The target is a CheW domain protein from Stanieria, and the sequence used here may cover just one domain of it. The site combines an exposed loop, several strands and neighboring helices with the C-terminal tail. The binder is a helical minibinder of 63 residues.

Target sequence: MIQNYFSVSLSTPWKVALPLTDVETVIKLEPTEIAIIPGIAQFWYGVTNYRGNLLWVLDTEEFFKINSFQVNSLEKLTAVVLTTKIEGITKKVAFTAKGLEGVISIKLDSLSILSTQTKSQFSNSFVSQFQENDILFYLLDVQQLFKELSQKSELLPV

Starting binder: MNEEFMKEIYEFIKEYAKVVAEGDKEKIKIYRRNLYKYFFEYPDLSIKELRKEVKKELEELKQ

A model of the two together, with the target as the first chain:
Amino acid sequence: MIQNYFSVSLSTPWKVALPLTDVETVIKLEPTEIAIIPGIAQFWYGVTNYRGNLLWVLDTEEFFKINSFQVNSLEKLTAVVLTTKIEGITKKVAFTAKGLEGVISIKLDSLSILSTQTKSQFSNSFVSQFQENDILFYLLDVQQLFKELSQKSELLPV
Amino acid sequence: MNEEFMKEIYEFIKEYAKVVAEGDKEKIKIYRRNLYKYFFEYPDLSIKELRKEVKKELEELKQ
């Protein structure tokens, strides 16, 4: 069985495969379009206007604790708008990425389980990994991502 | 529409920032709970609906 994913890149060498069914669109955001909210979880850049409603903008690399020693000179952010239903409620988030890699097709029987090291480094939001031509992709579980975002955001110290 | 939306959100953030600077933990919890609940869980909510709910909870806190 083959399924389509939208692949994005984070800081090298990390690539994330997003289930295409959970991808609503891609947006580009100027820093002035993100309203910074004081005293919230460090992994939120802030909120932006998305079709008349507020959309949370995730600092993806901060959330996954990816060590970024890169000088950030970007004038704007690239994000994939992820959406899913949890308990009948539609949820959306702007999932920031360093680059867009496009649609990839993955044979589900070629997936590997995550290593213990990978699970301990990343959140529980990844379900499997896939390697092709020496390129490693981590498959995101969008429902689990939203559950962890909600839990970690509500537990912030006052 | 976008200009009015951004004005409304910045006014709300300014109000919240004052509460944070004052260190009123009960008010901070009200703002944070509603920010996460309405922005994160209900993508069709307007900023005006969020502000209305926060105002309601702040009035209930006064008793």

All structures and binding outcomes here come from computational prediction, not from measurement. Each mutant is built on and compared with the baseline, the best design so far, and its edits carry forward only if it does better.

## Mutant 1: L35E/L45Q

The modeled complex suggests that L35E/L45Q greatly loosens binding relative to the starting design. L35, on binder helix 2, rests against target I37 and W56, while loop residue L45 only grazes target N53 and L54. The mutant cannot be placed reliably, plausibly because a carboxylate is costly to bury against that hydrophobic pair.

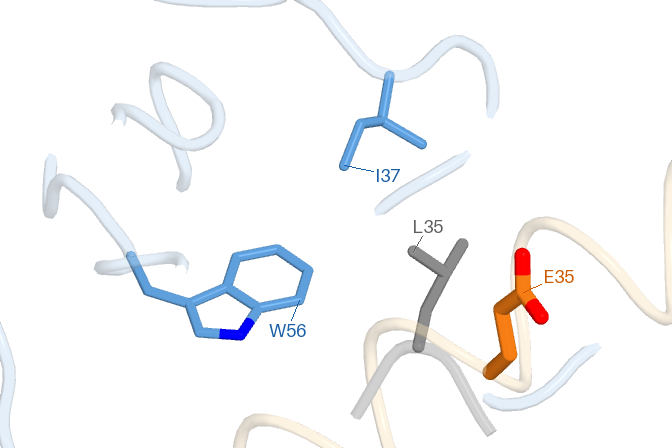
L35E beside target I37 and W56, with the old side chain gray, the new one orange and target residues blue. The close-ups each come from a single predicted structure, whose polar contacts are dashed; the text counts only contacts that most of the models share.

## Mutant 2: D44E/L45F

With D44E/L45F, predicted binding is on par with the baseline. Both loop positions stay peripheral: the longer acid still just brushes target N53, and the phenylalanine ring engages target N53 and L54 as little as leucine does.

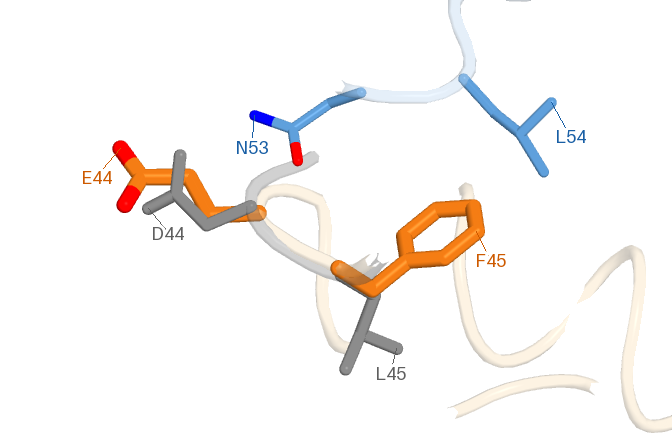
D44E and L45F near target N53 and L54.

## Mutant 3: F5S/F39V

For F5S/F39V, the prediction is a loss of affinity. On helix 1, serine trades the packing of F5 against target T48, N49 and L54 for a hydrogen bond to N49. On helix 2, V39 keeps target W56 and adds L54 and L55, but binder I9 and R32 both lose contacts. Shrinking both rings may leave too little nonpolar surface buried.

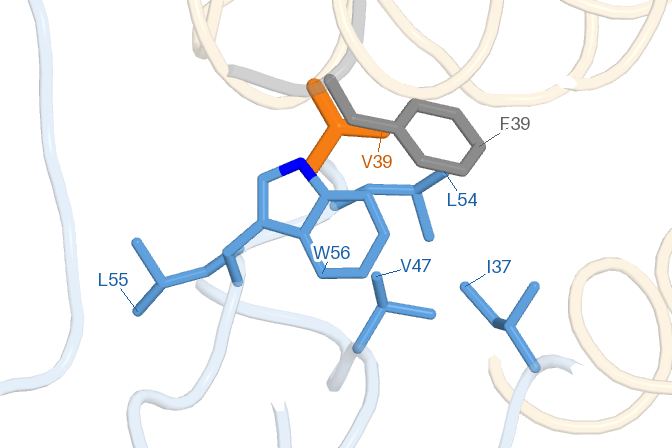
F39V among target I37, V47, L54, L55 and W56.

## Mutant 4: F40N/E41Y

F40N/E41Y is expected to have essentially no effect on binding. F40, late in helix 2, lies against target W44, L149 and S150; asparagine instead hydrogen-bonds to target K91 and S150, while Y41 settles onto target I89. The new interactions may offset the lost aromatic packing.

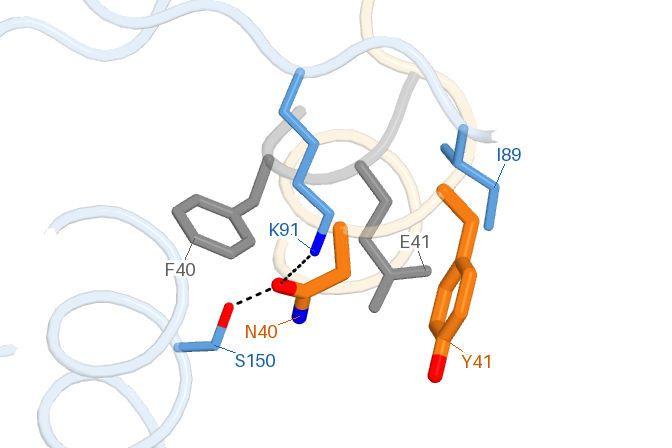
F40N and E41Y with target I89, K91 and S150, the old binder superposed on the new pose.

## Mutant 5: I28E/K29F

Modeling suggests that I28E/K29F loosens binding. Both original helix 2 residues touch V158, the target's last residue, and the mutant has no dependable pose. A charge beside that valine may be unwelcome, though the edits are not tested separately.

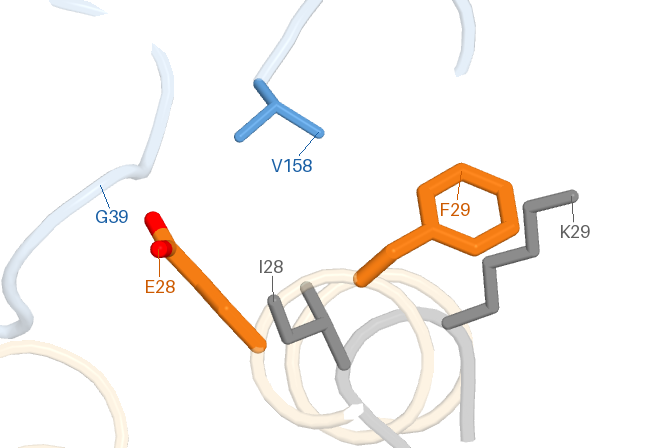
I28E and K29F near target G39 and V158.

## Mutant 6: K25D/K29Y

K25D/K29Y is predicted to bind about as tightly as the baseline. Both lysines lean on target V158, whereas neither replacement holds a lasting contact. The lysines thus look dispensable, making I28E the likelier cause of the previous loss.

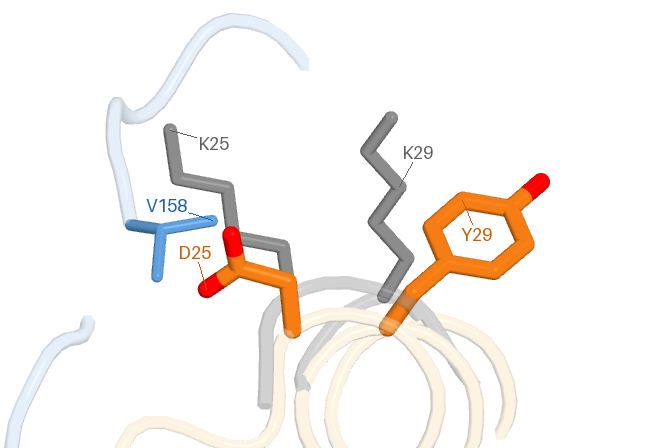
K25D and K29Y beside target V158.

## Mutant 7: Y10R/V20I

For Y10R/V20I, the computed outcome is a gain of affinity, and this becomes the baseline. On helix 1, R10 preserves the tyrosine's packing against target A35 and adds a hydrogen bond to the backbone of target T32. I20, one carbon larger than valine, reaches target P38, where V20 has no stable contact. Either addition could explain the gain.

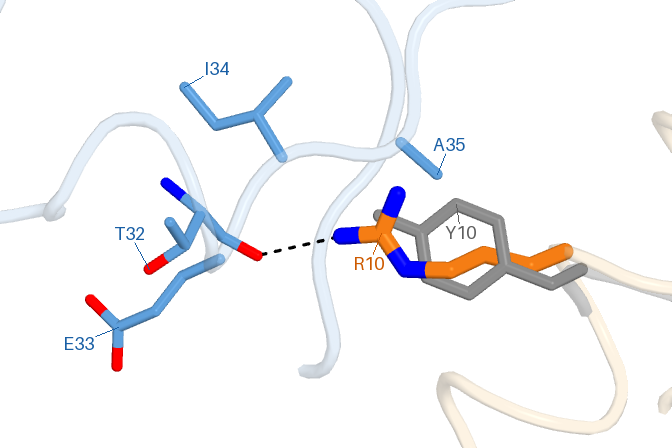
Y10R alongside target T32, E33, I34 and A35.

## Mutant 8: I9V/I13L

I9V/I13L leaves predicted binding about where it is. V9 still meets target L54, and L13 still covers target A35 and I37. This face of helix 1 seems to tolerate modest changes in aliphatic shape.

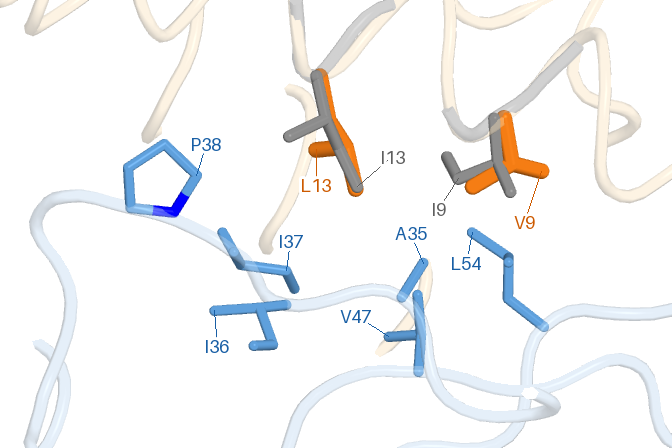
I9V and I13L facing target A35, I37 and L54.

## Mutant 9: Y36K/E41M

The model suggests that Y36K/E41M loosens binding sharply. Y36 nestles among target I40, W56 and S153 and hydrogen-bonds to the backbone of target A41, while E41 hardly reaches target I89. No trustworthy pose emerges. Since position 41 has already accepted tyrosine, the charge replacing the well-packed ring is the likelier cause.

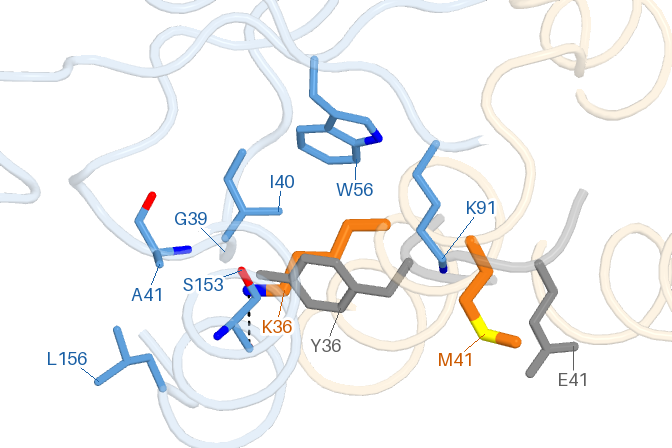
Y36K and E41M with target I40, A41, W56, K91 and S153.

## Mutant 10: R10K/Y38S

With R10K/Y38S, the binder is predicted to be tighter, and both edits join the baseline. K10 only skims target T32, giving up the arginine's hydrogen bond and its packing on target A35. S38, on helix 2, keeps target L54 and gains a hydrogen bond to target W56. Binder N2, F5 and M6 also pick up contacts, so removing the bulky tyrosine may let the helices seat better.

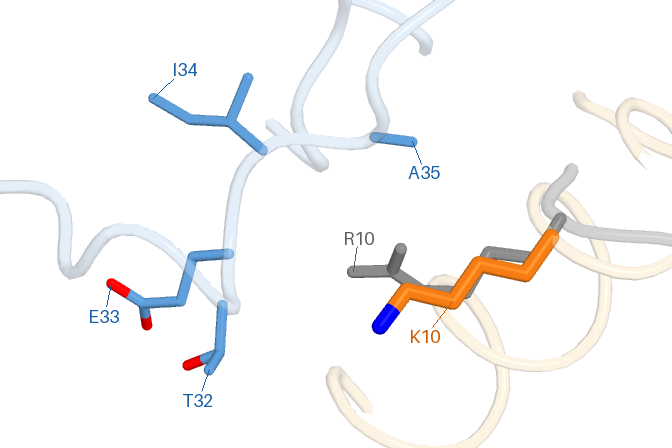
R10K alongside target T32, E33, I34 and A35.

## Mutant 11: F5I/F39L

F5I/F39L brings a predicted gain of affinity and becomes the baseline. Both side chains touch less than before: I5 retains only target N49, and L39 keeps target W44 and W56 but releases V93, F146 and L149. Helix 1 contacts shift, with K10 now bonding to the backbone of target T32. The contacts do not readily explain the gain.

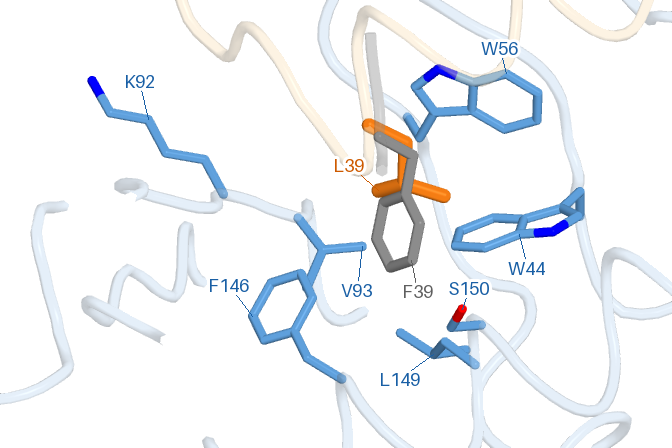
F39L among target W44, W56, V93, F146 and L149.

## Mutant 12: Y16F/L39D

Y16F/L39D is expected to weaken binding severely. Without its hydroxyl, F16 on helix 1 keeps target I37 but loses both packing and the backbone hydrogen bond at target P38. D39 leaves target W44 and bonds to the backbone of W56, probably poor compensation for burying a charge. The backbone pairing of binder L45 with target L54 also goes.

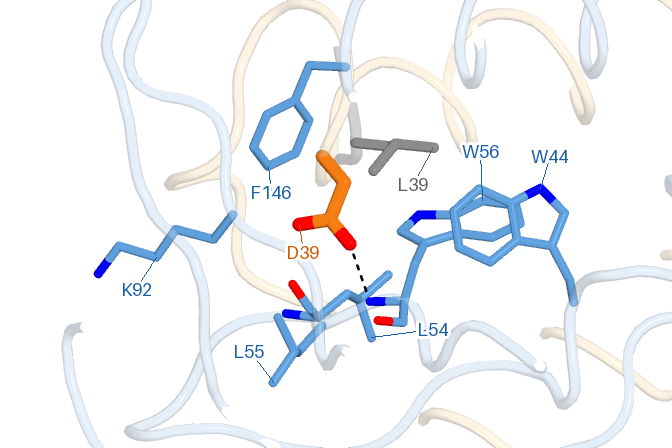
L39D with target W44, L54, L55 and W56.

## Mutant 13: R32L/Y36L

The modeled complex suggests that R32L/Y36L does not appreciably change binding. Hydrogen bonds to the backbones of target G39 and S153 disappear, but L32 lies against target I40 and L156, and L36 stays on target W56. Nonpolar packing apparently suffices along this stretch of helix 2.

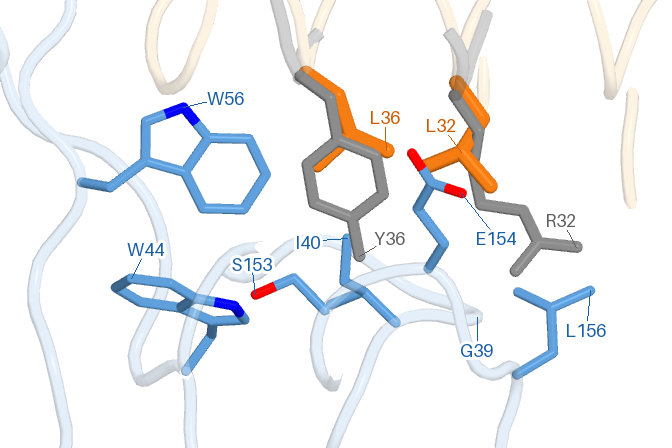
R32L and Y36L with target G39, I40, W56, S153 and L156.

## Mutant 14: I5V/Y36L

With I5V/Y36L, computed binding is level with the baseline. V5 holds the contact with target N49, and L36 keeps target W56 while exchanging S153 for I40 and E154. Leucine again stands in for tyrosine, suggesting that covering the tryptophan matters more than the hydroxyl.

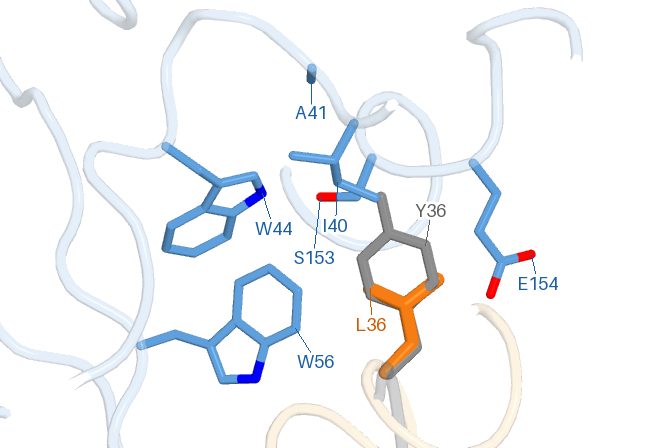
Y36L among target I40, W56, S153 and E154.

## Mutant 15: I13D/Y16R

For I13D/Y16R, the prediction is a large loss of affinity. D13 puts a carboxylate against target I37, and R16 keeps the backbone hydrogen bond to target P38 without the ring's packing on I37 and P38. Binder I20 loses target P38 too. This target loop appears to need hydrophobic cover.

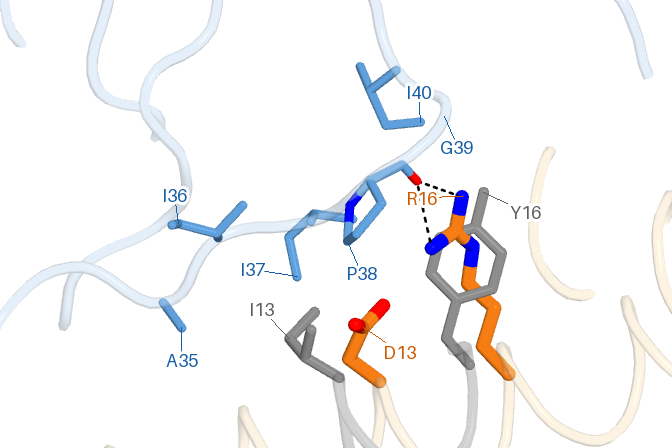
I13D and Y16R along the target loop from A35 to I40.

## Mutant 16: S38Y/P43N

S38Y/P43N is predicted to weaken binding greatly. The restored tyrosine finds no consistent partner, forfeiting the serine's contact with target L54 and hydrogen bond to target W56. In the binder loop, N43 largely gives up the proline's packing on target T90 and may add flexibility. This fits a benefit from S38 without isolating it.

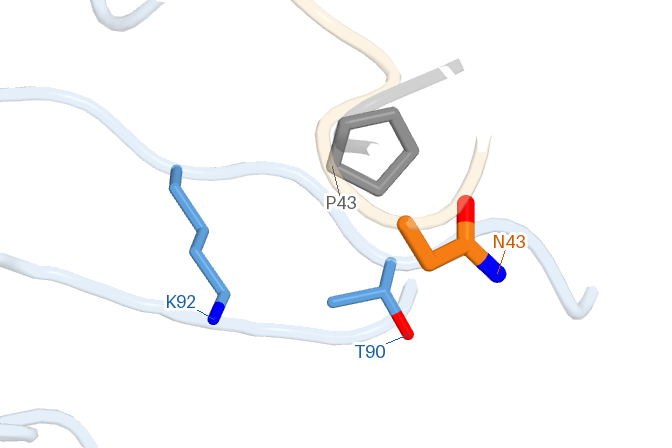
P43N near target T90 and K92.

## Mutant 17: I20N/L39T

Modeling suggests that I20N/L39T loosens binding. N20 merely brushes target P38, where isoleucine packs. T39 keeps target W56 and bonds to the backbone of target K92, but loses W44. Both edits add polarity where nonpolar contact seems preferred.

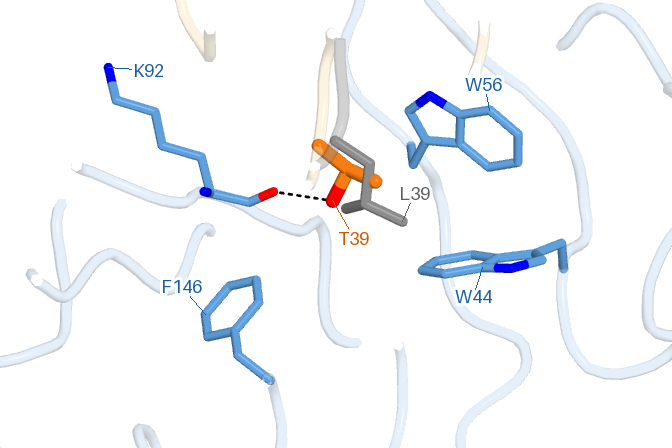
L39T with target W44, W56, K92 and F146.

## Mutant 18: L35F/L39G

With L35F/L39G, the binder is expected to be far looser than the baseline. The leucines together cover target I37, W44 and W56, and the mutant's placement is uncertain. Phenylalanine may crowd position 35, while glycine removes a side chain and tends to destabilize a helix.

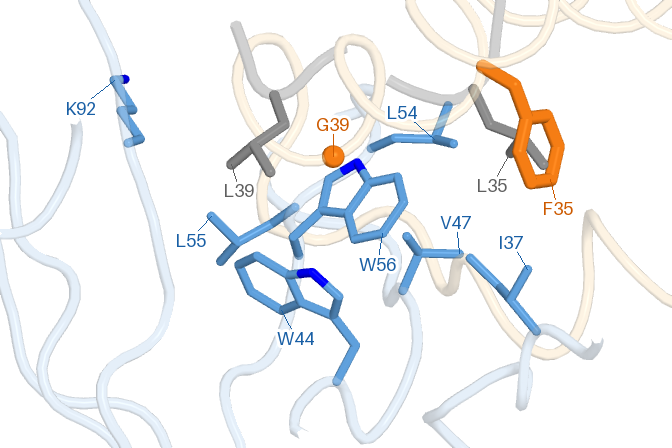
L35F and L39G with target I37, W44 and W56, the mutant superposed on the baseline pose.

## Mutant 19: I9M/L35P

For I9M/L35P, the computed outcome is a large loss of affinity. I9 normally meets target N49 and L54, and L35 bridges target I37 and W56; the mutant yields no convincing complex. Proline probably disrupts helix 2, obscuring any effect of methionine.

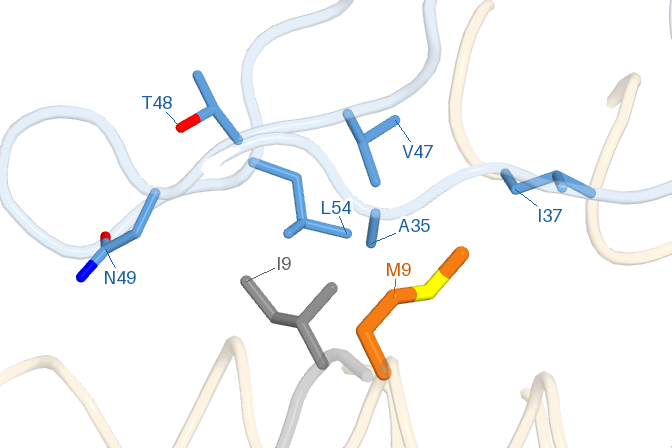
I9M near target V47, T48, N49 and L54.

## What the target wants

The best design is mutant 11, which carries F5I/Y10K/V20I/Y38S/F39L relative to the start. Its interface is confidently modeled, and it is predicted to bind far better than the starting binder.

Final binder: MNEEIMKEIKEFIKEYAKVIAEGDKEKIKIYRRNLYKSLFEYPDLSIKELRKEVKKELEELKQ

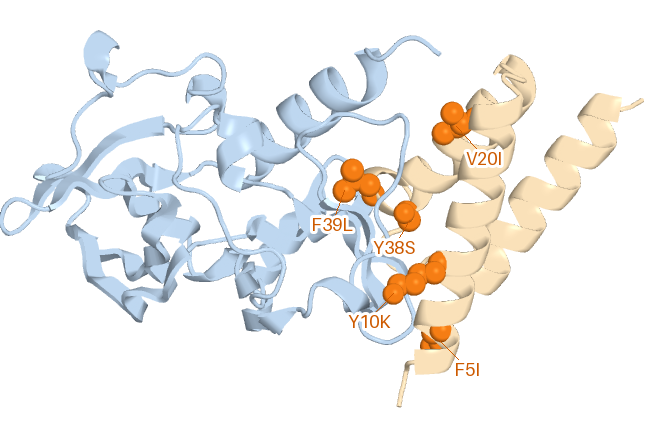
The final complex, with the target pale blue, the binder pale orange and side chains that differ from the start as orange spheres.

The predictions favor hydrophobic cover for target I37, P38, W44 and W56, though paired edits make each position's preference an inference. On binder helix 2, that means leucine at 35 and 39, tyrosine or leucine at 36, and a small hydrogen-bonding serine at 38. On helix 1, they favor aliphatic residues at 5, 9 and 13, tyrosine at 16, isoleucine at 20, and lysine or arginine at 10 to reach the backbone of target T32. Binder I28 and P43 are probably worth keeping, while positions 25, 29, 32, 40, 41, 44 and 45 allow some latitude.

The predictions argue against charges at binder positions 13, 35, 36 and 39, losing the tyrosine at 16, returning to a bulky ring at 38, and putting glycine or proline into the binding face of helix 2. At position 39 especially, a new hydrogen bond does not appear to repay lost hydrophobic packing.